Side-chain changes in a minibinder against an FCD domain-containing protein

The surface covered by this binder is built from short strands, loops and the edges of helices. Leucines and histidines offer places to pack against, while several arginines and aspartates supply charge. It belongs to an FCD domain-containing protein from Alphaproteobacteria, and the sequence used may be one domain of that protein.

Target sequence: MTWRDDLDALQFVAKNHGNCLVHRRAFRALLQKPPLQRDCEAFFQEHREAFEAAASAKIDAKTIADGVNFHLNSRQIRASLEEMGAGSRSQFVE

Starting minibinder, a helical chain of 82 residues: MSDRERVERVAEELLEQLRREFPGLSEEEIEAARRIFRRTAREALRMDGSEGLEVLLNDEFTDLEHAAEKARRAAREARAAR

Predicted structure:
Amino acid sequence: MTWRDDLDALQFVAKNHGNCLVHRRAFRALLQKPPLQRDCEAFFQEHREAFEAAASAKIDAKTIADGVNFHLNSRQIRASLEEMGAGSRSQFVE
Amino acid sequence: MSDRERVERVAEELLEQLRREFPGLSEEEIEAARRIFRRTAREALRMDGSEGLEVLLNDEFTDLEHAAEKARRAAREARAAR
Repeated sequence: MTWRDDLDALQFVAKNHGNCLVHRRAFRALLQKPPLQRDCEAFFQEHREAFEAAASAKIDAKTIADGVNFHLNSRQIRASLEEMGAGSRSQFVE
Repeated sequence: MSDRERVERVAEELLEQLRREFPGLSEEEIEAARRIFRRTAREALRMDGSEGLEVLLNDEFTDLEHAAEKARRAAREARAAR
């Protein structure tokens, strides 16, 4: 993955071979604090599978063509985090 | 509308949003922010066309607080270089 300072976003390659962008604003919502670039990168690395799953879900739902760039917002990523934790419903009570 | 005109329109709209949210910014800080937003808008247009520009105008995607911090830093650096 790469930090795009010009777009103020983290960029990673999704399964459609396009670039998926996650803006600092999305990380702010997920982390509930003003995040540094390193905070965004660390959170992505910790939850990479959730980000990739969210990207894949959007590609499938919107039929995003091969090589086409797109964005994720915090809500799409949070939904993926919750789904990956949903193997036990007890995770929602924490 | 030309790409240059699209970029300028989006950059000015982002500046209007920034001034509204952070009314205490100096004119030097506003000018720094204008340059930053122009650069960002150009790259967004290059990557995603009109959709890339529309994303920037949505407050879910542009972090105005961080943009203000970046503009303040740029203005301080410009003053120190003079």

All structures and binding effects described here were computed rather than measured, and they may be mistaken. Each design was made from, and compared with, the best one so far, called the parent sequence.

The first design carried p.Ala11Val/p.Leu25Ile/p.His66Tyr. Binder Ala11 in helix 1 and Leu25 in a loop had no lasting contact with the target, whereas His66 in helix 4 lay against target Arg24 and hydrogen-bonded to it. The combination was predicted to be very harmful. No reliable bound arrangement emerged, and this design alone could not show which mutation was responsible.

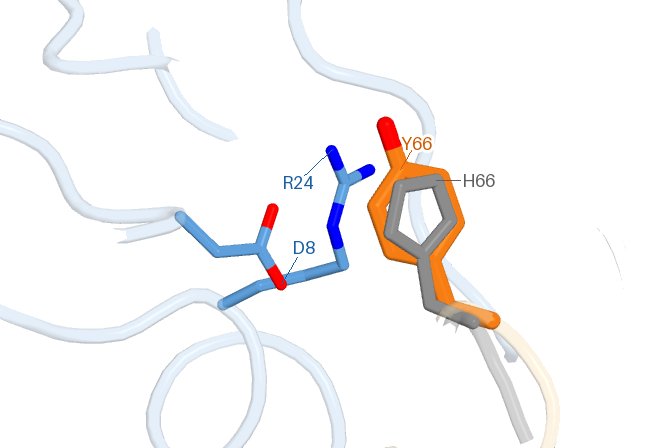
Binder p.His66Tyr laid onto the parent's pose, with the old side chain in gray, the new one in orange, and target Asp8 and Arg24 in blue. The close-ups each come from a single predicted structure, whose polar contacts are dashed; some don't hold up in repeat predictions, and the text doesn't count them.

In helix 2, p.Glu43Asp shortened a glutamate that formed a salt bridge with target Arg4 and touched Asp6 and Leu7. This design was expected to be a much weaker binder, and it could not be placed on the target with confidence. Aspartate keeps the charge but is one methylene shorter, so reach probably mattered.

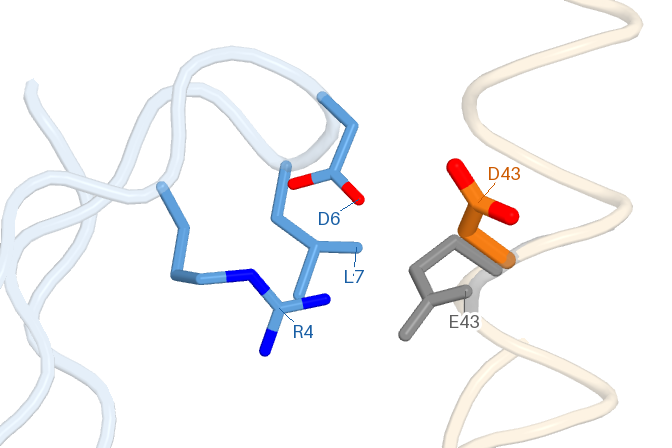
Binder p.Glu43Asp overlaid on the parent's pose, beside target Arg4, Asp6 and Leu7.

Next, p.His66Tyr alone replaced the histidine paired with target Arg24. The modelled interaction got far weaker, leaving no dependable pose. This mutation was therefore enough to account for the first result, perhaps because tyrosine could not reproduce the histidine's hydrogen bond.

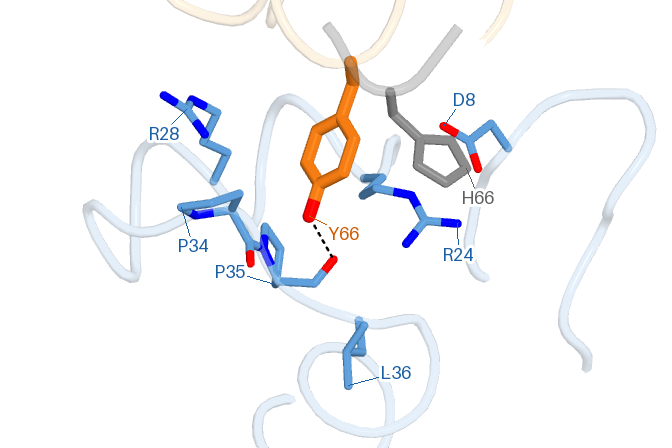
Binder p.His66Tyr among target Asp8, Arg24, Arg28 and Pro34.

The mutation p.Phe61Tyr added a hydroxyl to a ring in the loop between helices 3 and 4, where it rested on target His23 and His71. It was predicted to be helpful, and this design became the parent sequence. Tyr61 kept both histidine contacts, extended to target Leu72 and Asn73, and made a backbone hydrogen bond to His23. A ring with a polar tip seems to have suited this partly polar patch.

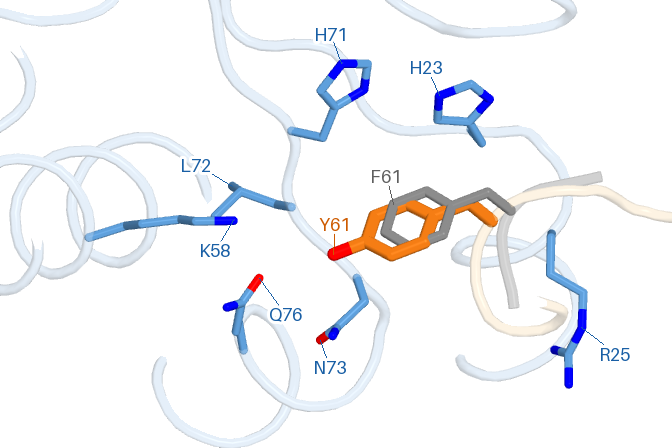
Binder p.Phe61Tyr with target His23, His71, Leu72 and Asn73.

One position along, p.Thr62Arg changed a loop residue that only grazed target Arg25. The result was expected to be a weaker binder. Arg62 was just as marginal a neighbour, so the contacts did not explain the loss, although placing a positive charge near Arg25 may have been unfavorable.

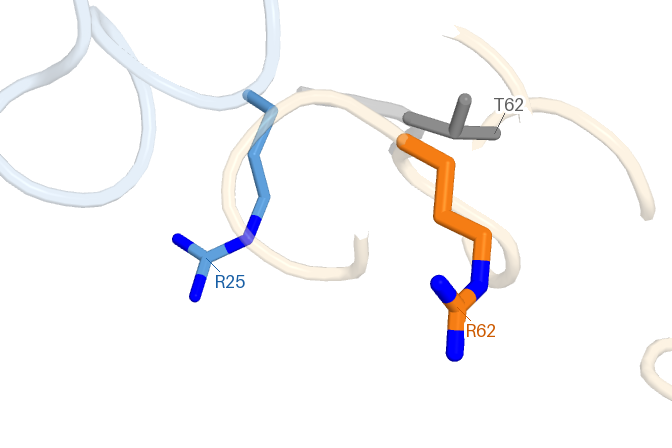
Binder p.Thr62Arg next to target Arg25.

The same loop received p.Asp59Asn/p.Tyr61Leu/p.Thr62Gly. The backbone of Asp59 had hydrogen-bonded to target Arg25, Tyr61 had covered the histidine patch, and Thr62 had brushed Arg25. Together these mutations were predicted to be very harmful, and no trustworthy complex was obtained. Loss of the aromatic ring and extra flexibility from glycine were both plausible causes, but they could not be separated.

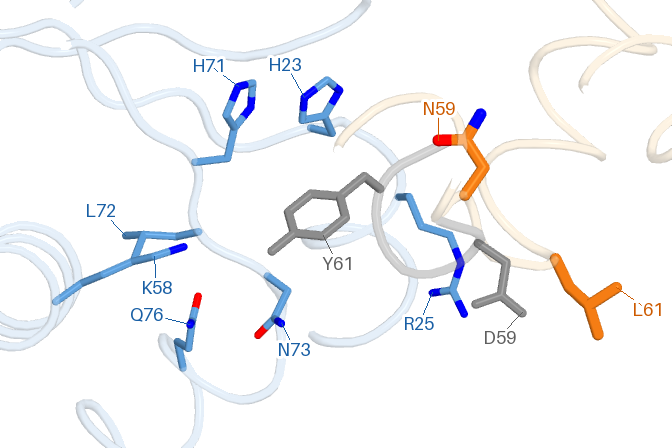
Binder p.Asp59Asn/p.Tyr61Leu laid onto the parent's pose, near target His23, Arg25 and His71.

With p.Asp63His, histidine replaced a loop aspartate that sat against target Arg25 and formed a salt bridge with Arg28. The modelled interaction became much weaker, and the binder's position was uncertain. A bulkier, mostly neutral ring was probably a poor substitute for a carboxylate among these arginines.

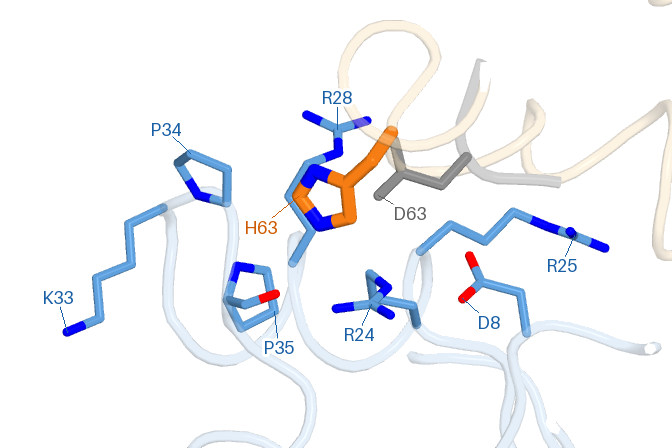
Binder p.Asp63His with target Arg24, Arg25 and Arg28.

In helix 4, p.Lys70Gly removed a side chain that made only glancing contact with target Asp5 in this parent sequence. A far weaker binder was predicted, with no convincing pose. So light a contact hardly explained the effect, but glycine tends to destabilize helices and may have loosened the one carrying binder Glu65 and His66.

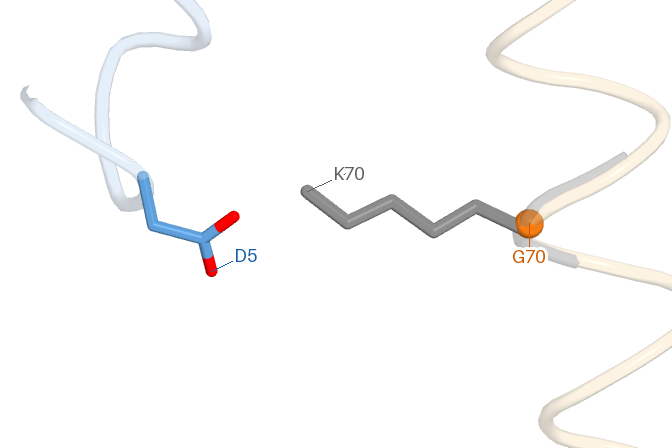
Binder p.Lys70Gly overlaid on the parent's pose, near target Asp5.

The mutation p.Leu56Ser altered a helix 3 residue with no persistent target contact. It was predicted to be very harmful, and the complex could not be modelled reliably. No lost contact accounted for this. The leucine may have supported the binder's own hydrophobic packing, which a small polar serine would do poorly.

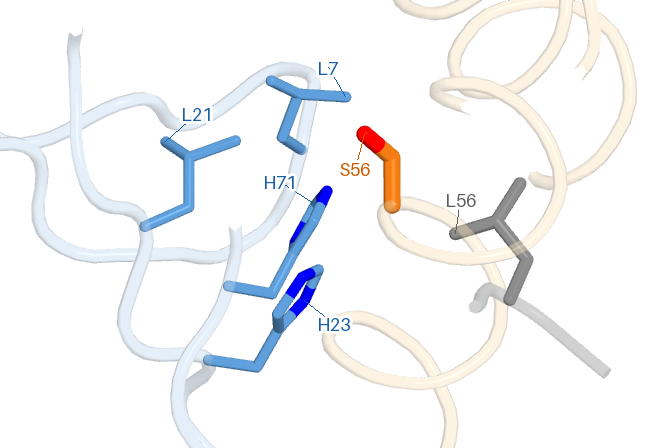
Binder p.Leu56Ser laid onto the parent's pose, with target Leu7, Leu21, His23 and His71.

Another design combined p.Asp59Ala/p.Glu65Trp/p.His66Phe. These positions had supplied the backbone hydrogen bond to target Arg25, a salt bridge to Arg28 and the hydrogen bond to Arg24, respectively. The set was predicted to be harmless but no improvement, so it was not carried forward. Ala59 kept the backbone bond, Trp65 lay on target Pro34, and Phe66 touched Arg24, Pro34 and Pro35. Binder Lys70 gained a salt bridge to target Asp8 while approaching the like charge of Arg24. Aromatic rings pack well on prolines, which may have offset the lost polar contacts.

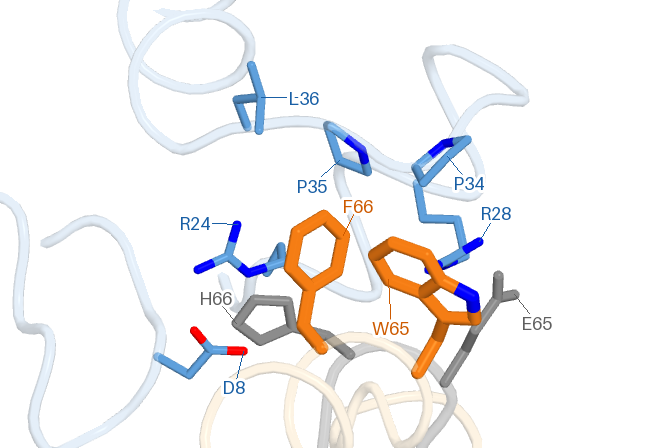
Binder p.Glu65Trp/p.His66Phe with target Arg24, Arg28, Pro34 and Pro35.

Back in helix 2, p.Glu43His replaced the glutamate that paired with target Arg4, touched Leu7 and lay close to Asp6. The modelled interaction got much weaker, with no well-defined bound position. Histidine would ease any repulsion from Asp6, so the salt bridge to Arg4 was probably worth more than that repulsion cost.

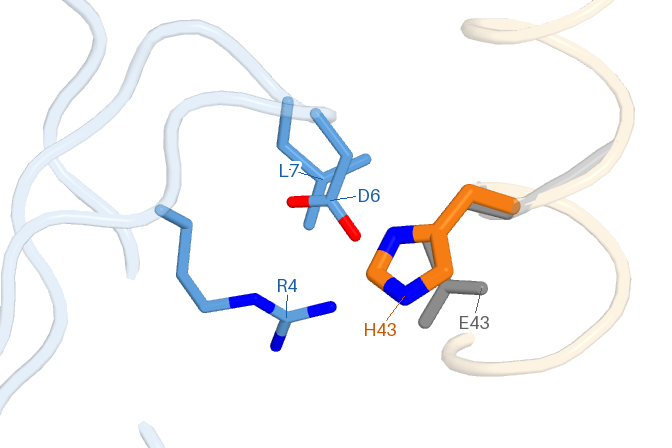
Binder p.Glu43His overlaid on the parent's pose, beside target Arg4, Asp6 and Leu7.

In p.Tyr61Phe/p.Thr62Gly/p.Ala68Arg, the ring on the target's histidine patch reverted to phenylalanine, the threonine skimming Arg25 became glycine, and a helix 4 alanine without steady target contact became arginine. This design was expected to bind far more weakly and gave no credible pose. The starting design had formed an interface with Phe61, so one or both of the other mutations probably contributed.

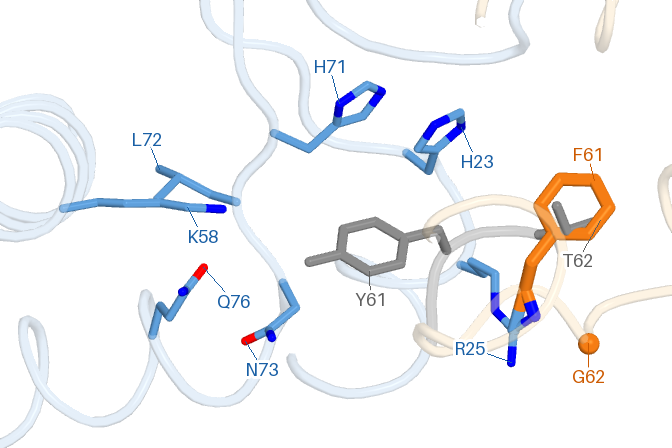
Binder p.Tyr61Phe/p.Thr62Gly near target His23, Arg25, His71 and Asn73.

The mutation p.Val55Gly removed a helix 3 side chain that leaned on target His23 and His71. The modelled interaction got stronger, making this the new parent sequence. Gly55 had no steady contact itself, but the following loop changed partners. Binder Asp59 gave up its backbone bond to target Arg25 and took over the Arg75 salt bridge from binder Glu60. Glu60 now touched target Arg25 and hydrogen-bonded to the backbone of Ser74, while binder Tyr61 lost its packing against Asn73. The benefit may have come from this rearrangement.

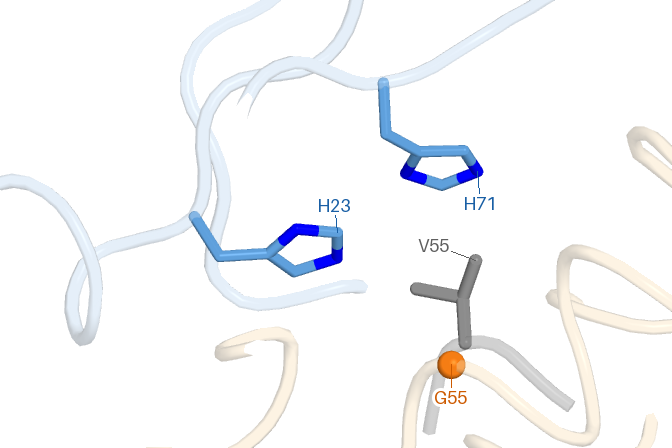
Binder p.Val55Gly beside target His23 and His71.

In the loop after helix 2, p.Asp48Pro replaced an aspartate that hydrogen-bonded to target His71. It was predicted to be very harmful. Pro48 made a backbone hydrogen bond to target Asn69, binder Glu43 and Glu51 gained contact with target Asp6 and His71 respectively, and binder Glu60 regained its salt bridge to Arg75. These gains did not explain the outcome. Losing the bond to His71 may have been costly while the valine at binder position 55 was also absent.

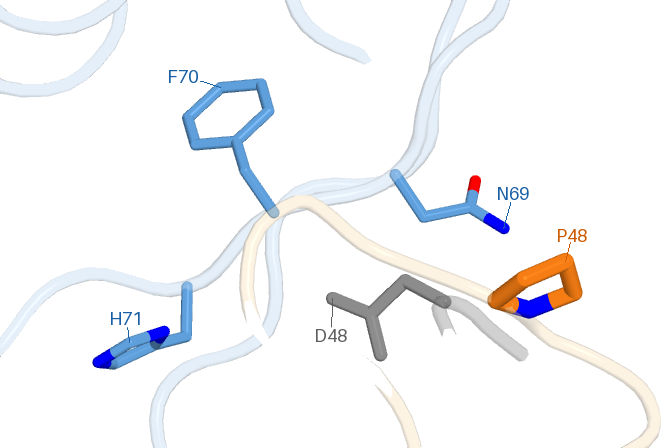
Binder p.Asp48Pro with target Asn69, Phe70 and His71.

The same parent sequence then received p.Asp48Pro/p.Gly55Val/p.Asp59Pro. Asp48 had bonded to target His71, Gly55 had no regular partner, and Asp59 had paired with target Arg75. This design was expected to be a stronger binder and became the parent sequence. Pro48 made its backbone bond to target Asn69, Val55 again met His71, and Pro59 restored the backbone bond to Arg25. Binder Ser50 added a main-chain hydrogen bond with target Asn69 and binder Met47 reached Asn19, although Glu60 let go of target Arg25 and Ser74.

The proline at position 48 thus appeared in designs with opposite outcomes. Prolines restrict the backbone and may have held both loops in suitable shapes once the valine was back, but no single mutation could be given the credit.

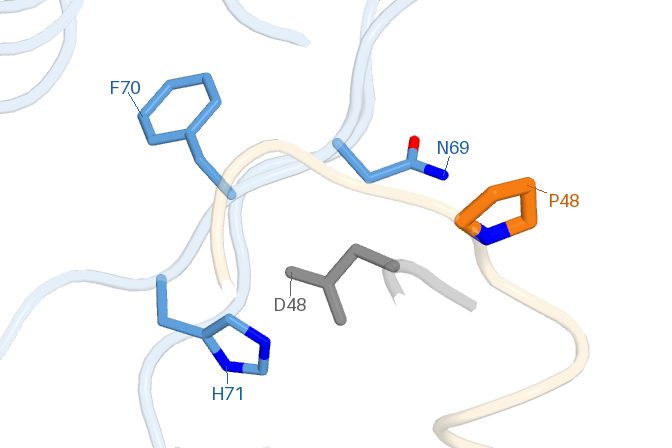
Binder p.Asp48Pro in the combined design, with target Asn69, Phe70 and His71.

Acidic residues changed together in p.Glu43Ala/p.Glu60Asp/p.Asp63Glu. They had formed salt bridges with target Arg4, Arg75 and Arg28, respectively, and Glu60 also hydrogen-bonded to Asn73. The modelled interaction weakened greatly, and no pose could be trusted. Removing one carboxylate and altering the reach of the others probably disturbed the charge pairing, though each mutation's share was unknown.

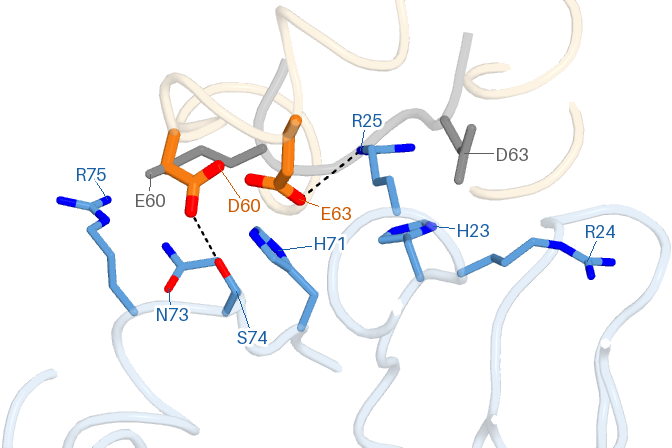
Binder p.Glu60Asp/p.Asp63Glu near target Arg24, Arg25, Asn73 and Arg75.

On its own, p.Asp63Ala trimmed the aspartate that nestled against target Arg24 and Arg25 and paired with Arg28. The mutation was predicted to be very harmful, leaving the binder without a reliable placement. Since both small alanine and larger histidine fared badly here, the missing negative charge was a likelier cause than size.

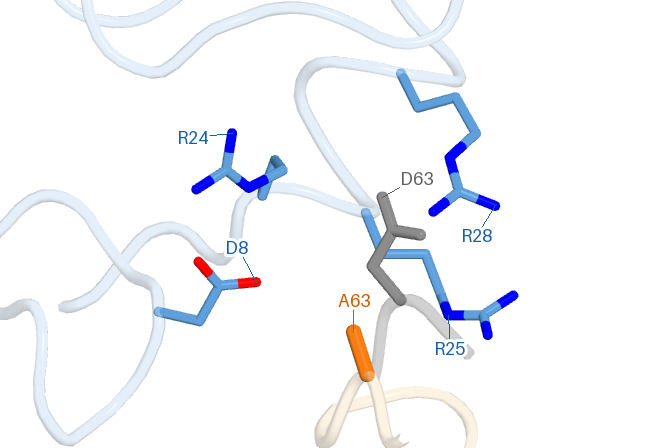
Binder p.Asp63Ala with target Asp8, Arg24, Arg25 and Arg28.

With p.Tyr61Arg, arginine replaced the ring that lay across target His23, His71, Leu72 and Asn73 and, in this parent sequence, also hydrogen-bonded to Asn73. A much weaker binder was expected, and its bound arrangement was unresolved. A flexible, positive side chain probably could not match the ring's packing, especially on a surface already rich in arginine.

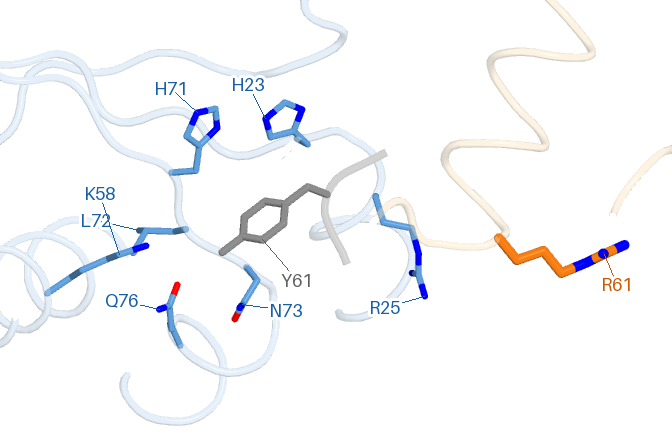
Binder p.Tyr61Arg laid onto the parent's pose, near target His23, His71, Leu72 and Asn73.

The mutation p.His66Tyr was also made in the proline-containing parent sequence, where His66 still touched and hydrogen-bonded to target Arg24. The modelled interaction got weaker, though less severely than with the same mutation in the starting design. Tyr66 lay against target Asp8 and Arg24 without the hydrogen bond, and binder Lys70 lost its bond to the backbone of target Asp5. The added packing apparently did not repay those losses. Phenylalanine had been tolerated here, but only alongside other mutations and new contacts with the target's prolines.

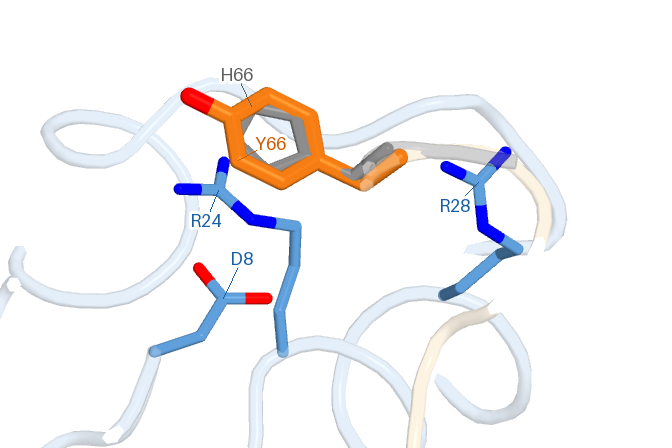
Binder p.His66Tyr beside target Asp8, Arg24 and Arg28.

The best design overall differed from the start by p.Asp48Pro/p.Asp59Pro/p.Phe61Tyr, with valine back at position 55. It was predicted to be a far stronger binder than the starting design, and its interface was modelled with confidence.

Final sequence: MSDRERVERVAEELLEQLRREFPGLSEEEIEAARRIFRRTAREALRMPGSEGLEVLLNPEYTDLEHAAEKARRAAREARAAR

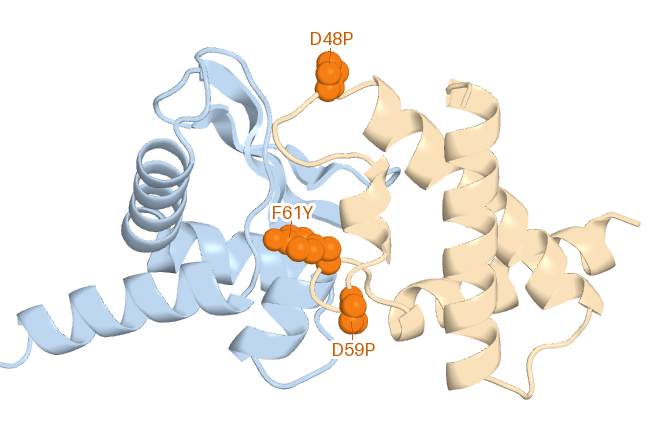
The whole final complex, with the target in pale blue, the binder in pale orange and the side chains that differ from the start as orange spheres.

Taken together, the predictions favored a binder that met the target's arginines with well-placed acids. Binder position 43 did best with a full-length glutamate for target Arg4, and position 63 with an aspartate for Arg28. Binder Glu60 and Glu65 added salt bridges to target Arg75 and Arg28, although neither was changed alone. Tyrosine was preferred at position 61, against target His23, His71, Leu72 and Asn73, and histidine was preferred to tyrosine at position 66, beside target Arg24. Prolines at binder positions 48 and 59 were favored as a set with Val55.

The predictions argued against shortening Glu43, neutralizing Glu43 or Asp63, placing arginine at binder position 61 or 62, and adding Pro48 alone to a Gly55 binder. They also favored keeping binder Leu56 and Lys70, which had little or no target contact when mutated but may have maintained the fold that presented the interface.